Biochemist: Which surface of Archaemetzincin, from a Hadesarchaea archaeon, does this nanobody cover?

The target sequence is: MVPVGDLSPRILSGLGPTLSESFGGRLRLLPSPRVEVPSMAYRKERGQYEASIVLKEVLRQCKGRILAITEVDLYTPGLNFVFGLAQCPGRGALVSLRRLSPSFYGEEGREDLFFERSVKEAVHELGHTFGLGHCRRRECVMSFSNSVLEVDLKRKDFCRECREKLEGILLNLITSKSKE

The starting nanobody is: EVQLQASGGGLVQAGGSLRLSCAASGRTFDISVMAWFRQAPGKEREFVTAIMIATGSTSYTDSVKGRFTISRDNAKNTVYLEMNSLKPEDTAVYYCATREFYHPLAARHEKNYDYWGQGTQVTVSS

Computed backbone of the complex, before any changes:
């Protein structure tokens, strides 16, 4: 996991083990040094950072499979904001916690909800790095969410179909590395 | 880093068909989405269709649904656009483009695309 900009240590400390569990223990997330938010990504008129520029810079600086996490607000052209962005397939995913935070919406004392939302979005973007698309099942973590309310309605788990696709992909990656 | 070569354009009569190709080279393993845009004379460039390379999932602008089909050959790093039932209003330069990062709602906006081909002319006579 790569923190991008300033990030609360509490959310980071619980996120790695929980994400590993979501992938059946086949994915281990190690802490990494912080990366500065690239100033070239900032759009002053929006108060936001362009997500593709942020993720490209993190990928340039860091090797291996990357989950980049930030608290700055993200957008991509044509949209008001995004929760995240990923290569599909690829090694890089970016998640913004900014609009997943209950305090963004004026709610306090909801740290469990914040963590749950953070897990769901991180699992979703990591699923894209393995080549999973969006799922039509509303309860599946791979379903598309356009608002934080839609994030709240889905589970952190893959549906059966997405789980089977994911496990097939993971077995092929393990088998390919073993034969080399 | 990625180079795109579009081909297959030409002159065809209304009701006819054409098949465009877009071959990618360079750092092709970073491609998540490939798309076609078109620009008619005097108009802004517009989205036509896109395909998600990993899943084959497709998206089409309304005016081409049912007439155009995007497909992929991942072994050749190439996408194809089968254009059927062509109309004079389909006359344009067709551009292929690639995007490294996937977001389902971003595929239609040209500013989200990293690399662009030089384009191929399609002319549909009445």
């Amino acid at each position: 996991m790569v923190p991008v900009g300033d990030l609360s240590p509490r959310i980071l400390s619980g996120l790695g083990p929980t994400l590993s569990e979501s992938f059946g223990g086949r994915l281990r997330l190690l802490p990494s040094p912080r990366v500065e938010v690239p100033s070239m990504a900032y759009r002053k008129e929006r108060g936001q950072y362009e997500a593709s520029i942020v993720l490209k810079e993190v990928l340039r600086q860091c090797k291996g499979r990357i989950l980049a996490i930030t608290e700055v607000d993200l957008y991509t052209p044509g949209l008001n904001f995004v929760f995240g962005l990923a290569q599909c397939p690829g090694r890089g995913a970016l998640v913004s916690l900014r609009r997943l935070s209950p305090s963004f919406y004026g709610e306090e004392g909801r740290e469990d909800l914040f963590f749950e939302r953070s897990v769901k979005e991180a699992v979703h973007e990591l699923g894209h790095t393995f080549g999973l698309g969006h799922c039509r099942r509303r309860e599946c973590v791979m379903s598309f969410s356009n608002s934080v309310l839609e994030v709240d309605l889905k589970r952190k788990d893959f549906c059966r179909e997405c789980r089977e696709k994911l496990e097939g992909i993971l077995l092929n990656l393990i088998t390919s590395k073993s034969k080399e | 880093e990625v180079q795109l070569q579009a081909s297959g354009g030409g002159l065809v009569q209304a009701g006819g068909s054409l098949r465009l190709s877009c071959a990618a080279s360079g750092r092709t393993f970073d491609i998540s989405v490939m798309a076609w845009f078109r620009q008619a004379p005097g108009k802004e460039r517009e989205f036509v269709t896109a395909i998600m390379i990993a899943t084959g999932s497709t998206s089409y602008t309304d005016s081409v649904k049912g007439r155009f089909t995007i497909s992929r050959d991942n072994a050749k790093n190439t996408v194809y656009l089968e254009m059927n039932s062509l109309k004079p209003e389909d006359t344009a330069v067709y551009y292929c483009a690639t995007r490294e990062f996937y977001h389902p709602l971003a595929a239609r906006h040209e500013k989200n695309y990293d690399y662009w081909g030089q384009g191929t002319q399609v002319t549909v006579s009445s």

Structural biologist: It covers the target's G84–A86 strand, the helix bearing K56, and loops around P77, C88, H134 and F144, mostly using CDR3. Numbering runs sequentially along each chain, without an antibody scheme. All structures and outcomes here are inferred from computed predictions, not measured. Each variant is compared with the reference, the best design so far.

Biochemist: What does H109→N do in CDR3?

Structural biologist: It is predicted to be harmless, with no gain. Histidine rests against target P77 and G78, while the smaller asparagine reaches only P77.

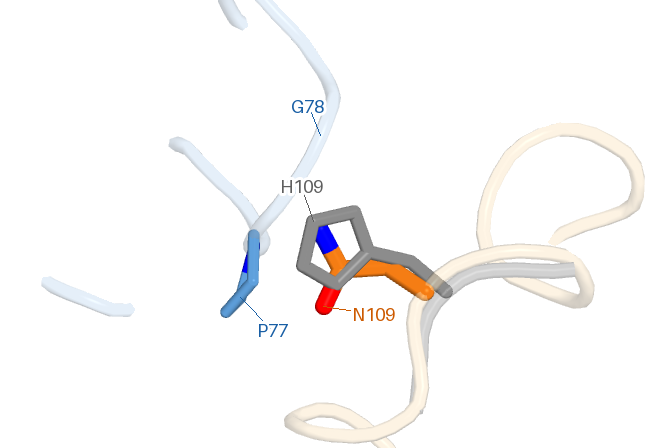
H109→N beside target P77 and G78, with the old side chain gray, the new one orange and target residues blue. Here and below, any dashes link polar atoms that lie close in one sampled model; the text goes by what most predictions agree on, which may be fewer bonds.

Biochemist: And H109→F?

Structural biologist: That variant is expected to be a stronger binder and becomes the reference. Phenylalanine touches only target G78 here, so added contacts don't explain the gain. A nonpolar ring may simply suit the backbone that glycine leaves exposed.

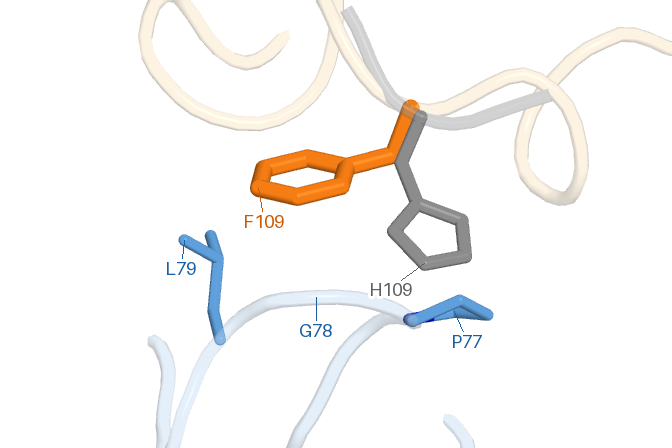
H109→F beside target P77, G78 and L79.

Biochemist: What about S32→N + P104→K?

Structural biologist: Together they are predicted to be harmful. In CDR1, N32 keeps serine's hydrogen bond to the target's C88 backbone and adds one to P89. K104, like proline, meets target H134 and F144. However, binder A54 loses target C88 and binder H103 loses target L79. Neither change can be blamed separately.

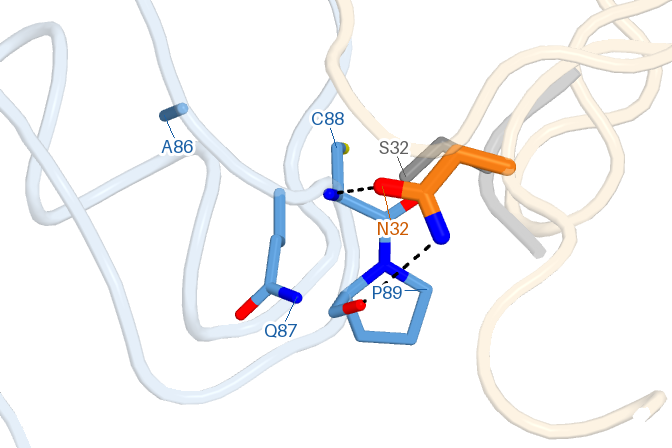
S32→N beside target Q87, C88 and P89.

Biochemist: How does N112→T + D114→N fare?

Structural biologist: It is expected to be a much weaker binder. Threonine still touches target P77 but lacks N112's hydrogen bonds to T76 and the P77 backbone. Neutralizing D114 removes its salt bridge to target K56, which pairs with binder E100 instead. Either loss could loosen this end of CDR3.

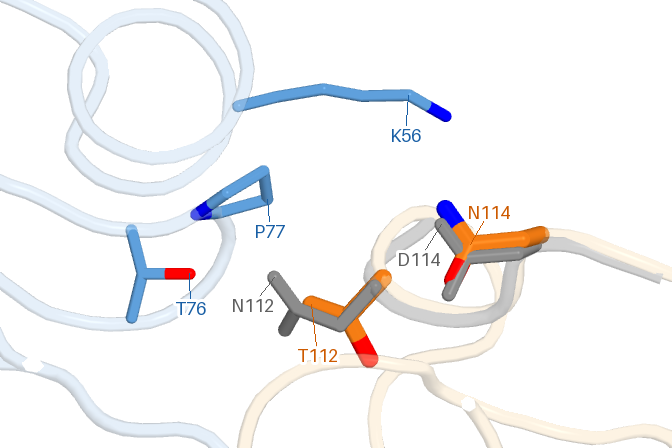
N112→T + D114→N with target K56, T76 and P77.

Biochemist: And M52→H + P104→K + K111→G?

Structural biologist: The prediction is neutral. In CDR2, histidine trades methionine's contact with target G133 for a hydrogen bond to the C88 backbone. K104 touches only target F144, and G111 scarcely reaches target P77, so gains and losses may cancel.

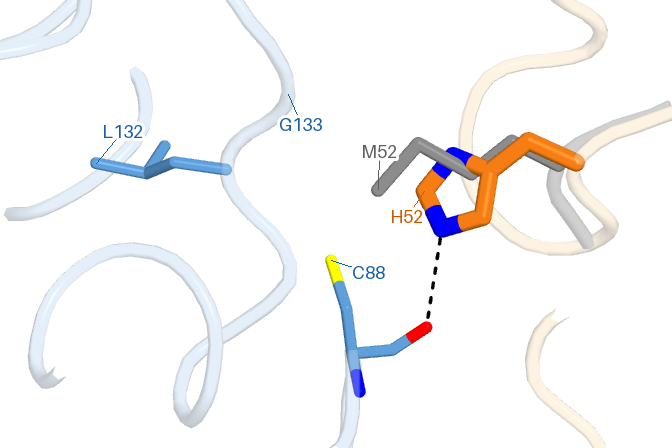
M52→H near target C88, L132 and G133.

Biochemist: What happens with M52→N + I53→R + F109→N?

Structural biologist: A weaker binder is expected. N52 only grazes target C88, R53 gains a contact with target P89, and N109 sits against target P77 instead of G78. Replacing nonpolar side chains with smaller amides may cost more than arginine adds.

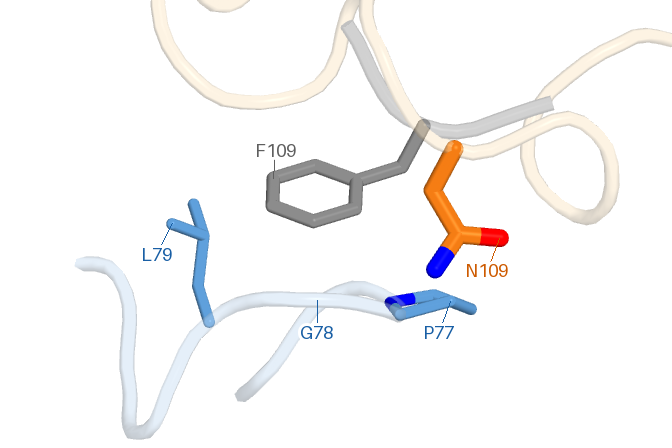
F109→N beside target P77, G78 and L79.

Biochemist: What about K111→G alone?

Structural biologist: It is predicted to be harmless. Lysine's contact with target P77 nearly vanishes, suggesting that it contributes little.

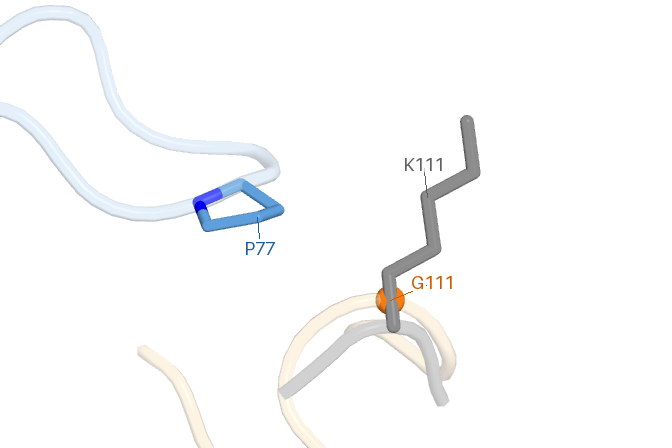
K111→G beside target P77.

Biochemist: And A54→G + D114→N?

Structural biologist: Predicted binding stays about level. Glycine gives up most of alanine's packing against target C88 and G131, and binder E100 again takes over the salt bridge to target K56. That points to N112→T as the likelier problem in the earlier pair, although no variant isolates it.

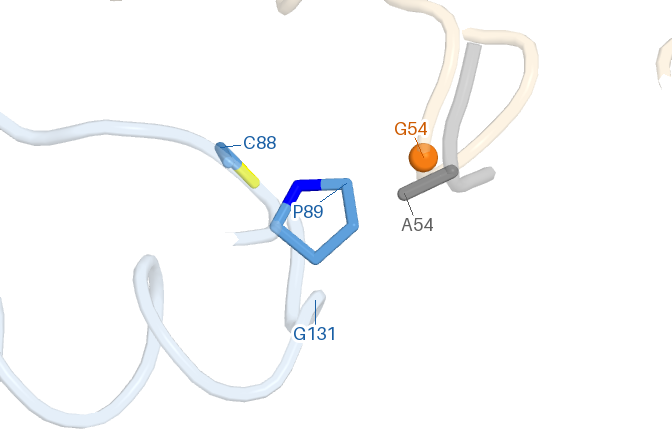
A54→G near target C88, P89 and G131.

Biochemist: How about M52→N + I53→R + K111→E?

Structural biologist: This set is predicted to be harmless. N52 hardly meets target C88, R53 has no consistent partner, and glutamate lies against target P77 as lysine does. Since the same CDR2 changes fare worse alongside F109→N, losing the ring probably explains that result.

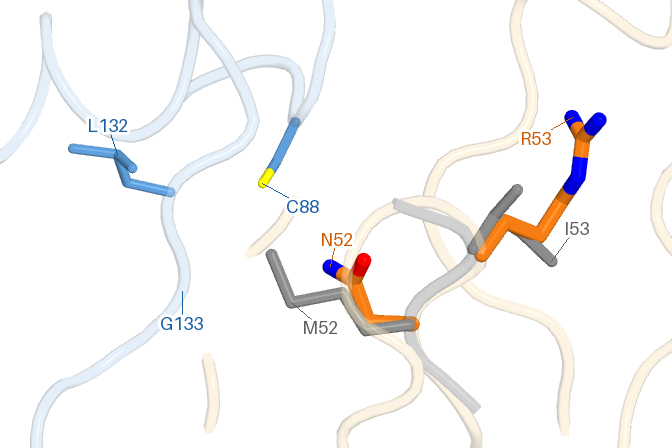
M52→N + I53→R with target C88, L132 and G133.

Biochemist: What does Y102→K do?

Structural biologist: It is predicted to be very harmful. Tyrosine pairs its backbone with target A86, lies against H128 and H134, and hydrogen-bonds to H134. The lysine variant cannot be placed reliably, so its contacts are unknown. A flexible, charged chain presumably cannot replace a flat ring against those histidines.

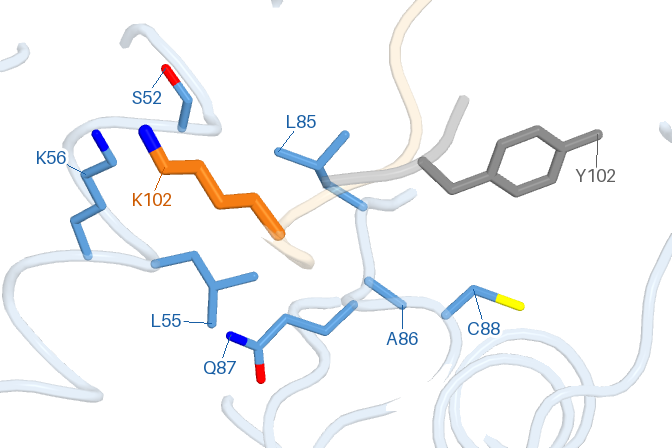
Y102→K overlaid on the reference pose, with target L85, A86, Q87 and C88.

Biochemist: And S32→N + K111→G?

Structural biologist: Neither a stronger nor a weaker binder is expected. N32 adds packing against target Q87 and C88 and a hydrogen bond to the P89 backbone, while binder A54 loses C88. With K111→G neutral alone, asparagine's extra contacts seem to bring little in this setting.

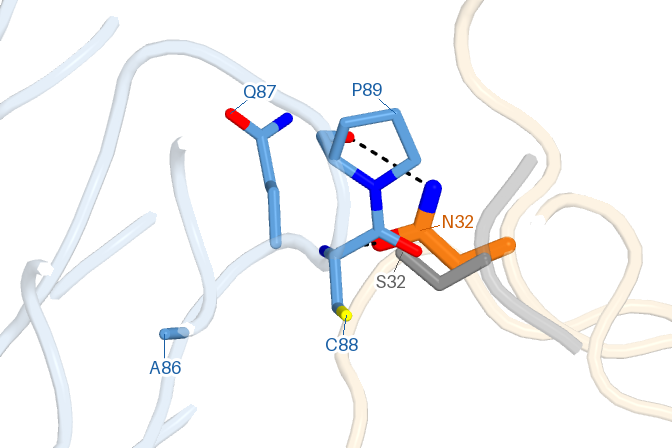
S32→N beside target residues A86 to P89.

Biochemist: What about S32→N + M52→H?

Structural biologist: The pair is predicted to be helpful, and both join F109 in the reference. N32 hydrogen-bonds to the target backbone at C88 and P89, and H52 adds a bond at C88 that methionine cannot offer. This may outweigh the contacts lost by binder A54 and H103. Neither change brings a gain in its earlier combinations, so they may work together on this loop.

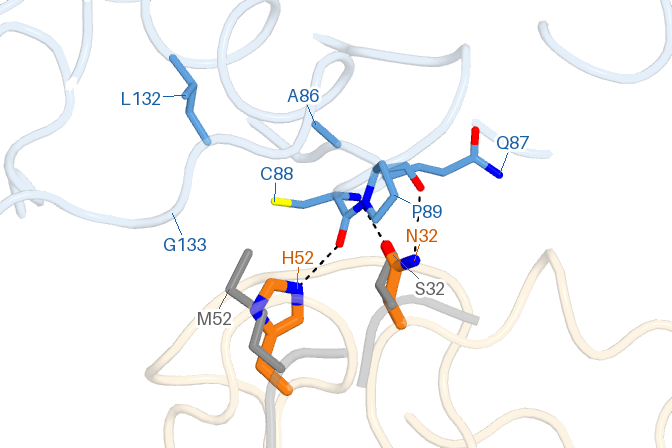
S32→N + M52→H with target Q87, C88, P89 and G133.

Biochemist: From there, what does N32→S + F109→N do?

Structural biologist: A far weaker binder is expected. Serine keeps only the bond to target C88, and N109 touches target P77 where this reference's phenylalanine covers both P77 and G78. Two separate patches lose contacts at once, which may explain the size of the drop.

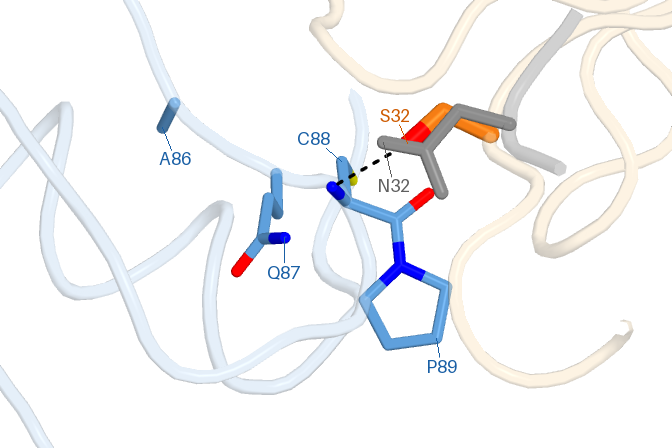
N32→S beside target Q87, C88 and P89.

Biochemist: And F109→I?

Structural biologist: That change is predicted to be harmful. Isoleucine touches the same target residues, P77 and G78, so the contacts offer no explanation. A flat ring may fit this loop better than a branched side chain.

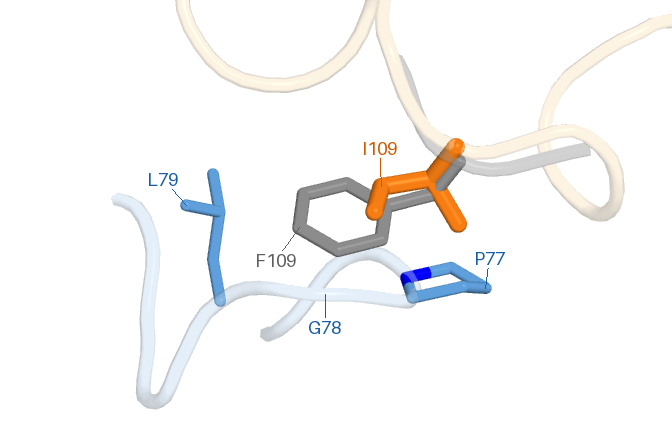
F109→I beside target P77, G78 and L79.

Biochemist: How does F101→L + Y102→G + D114→E fare?

Structural biologist: It is expected to be a much weaker binder, and has no dependable placement. In the reference, F101 nestles between the target's helix, including L55 and L59, and its strand at L85 and A86. Removing both that ring and Y102's probably strips the core of the interface. E114 retains the charge that pairs with target K56, but the individual effects cannot be separated.

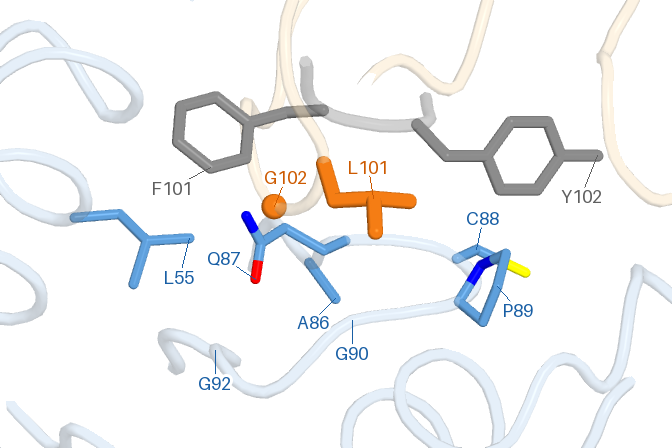
F101→L + Y102→G overlaid on the reference pose, with target L55, A86, Q87 and C88.

Biochemist: What about R99→L + P104→K + A107→V?

Structural biologist: This variant is expected to be a stronger binder, so all three enter the reference. The contacts don't show why. R99 only brushes target T76 and L85, neither L99 nor V107 has a steady partner, and K104 keeps target F144 but loses H134. Binder N112 even loses its bond to target T76. An effect on CDR3's shape is possible, but no single change can take the credit.

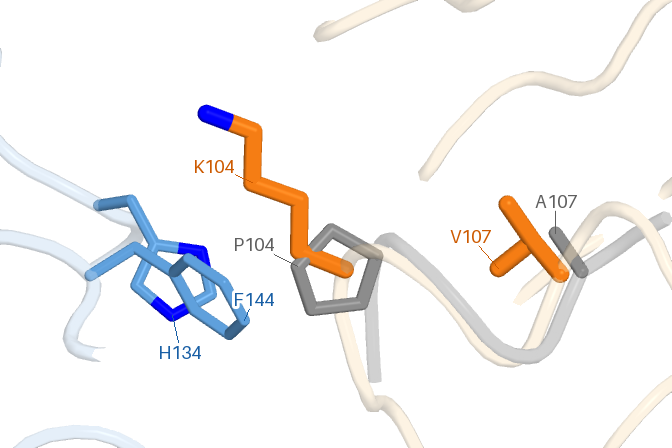
P104→K + A107→V with target H134 and F144.

Biochemist: And H103→E + K111→L?

Structural biologist: The combination is predicted to be severely harmful, leaving no trustworthy arrangement of the complex. In the reference, H103 lies against target V82 and F144, and K111 against target P77. Position 111 tolerates glycine and glutamate, so a negative charge at 103, facing a nonpolar patch, is the likelier cause.

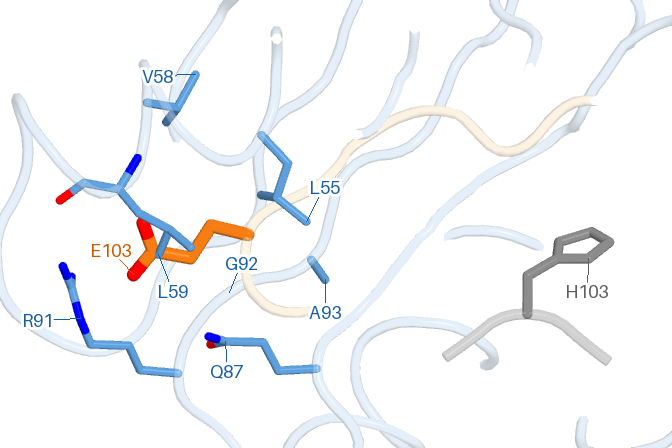
H103→E overlaid on the reference pose, with target L55, V58, L59 and Q87.

Biochemist: Which design comes out best overall?

Structural biologist: The one carrying S32→N + M52→H + R99→L + P104→K + A107→V + H109→F. It is expected to be a much stronger binder than the start, and its interface is predicted with confidence.

Its sequence is: EVQLQASGGGLVQAGGSLRLSCAASGRTFDINVMAWFRQAPGKEREFVTAIHIATGSTSYTDSVKGRFTISRDNAKNTVYLEMNSLKPEDTAVYYCATLEFYHKLAVRFEKNYDYWGQGTQVTVSS

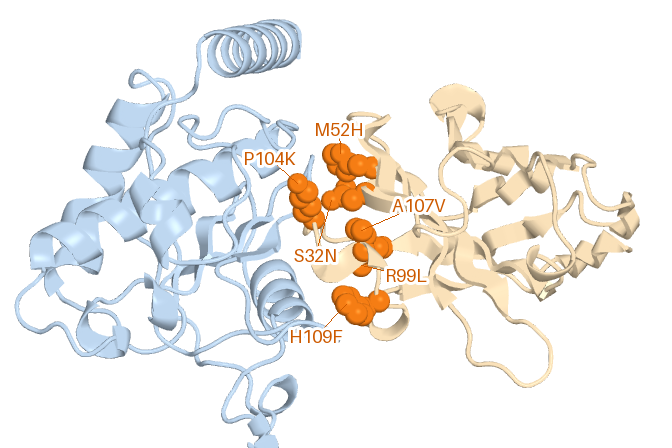
The final complex, with the target pale blue, the binder pale orange and side chains that differ from the start as orange spheres.

Biochemist: So what does this target want from a binder?

Structural biologist: The predictions favor an aromatic CDR3 core, with F101 between the target's helix and strand, Y102 against target H128 and H134, and H103 and L105 around target F144. They also favor hydrogen-bond donors at both 32 and 52, asparagine and histidine, for the backbone around target C88. At the target's P77 loop, they prefer phenylalanine at 109 to histidine, asparagine or isoleucine, and probably N112 for its hydrogen bond to the backbone.

Binder position 111 looks permissive, and D114's salt bridge seems replaceable when E100 can step in. The predictions argue against removing the rings at 102 and 109 and, less certainly, against shrinking F101, placing an acid at 103 or putting threonine at 112.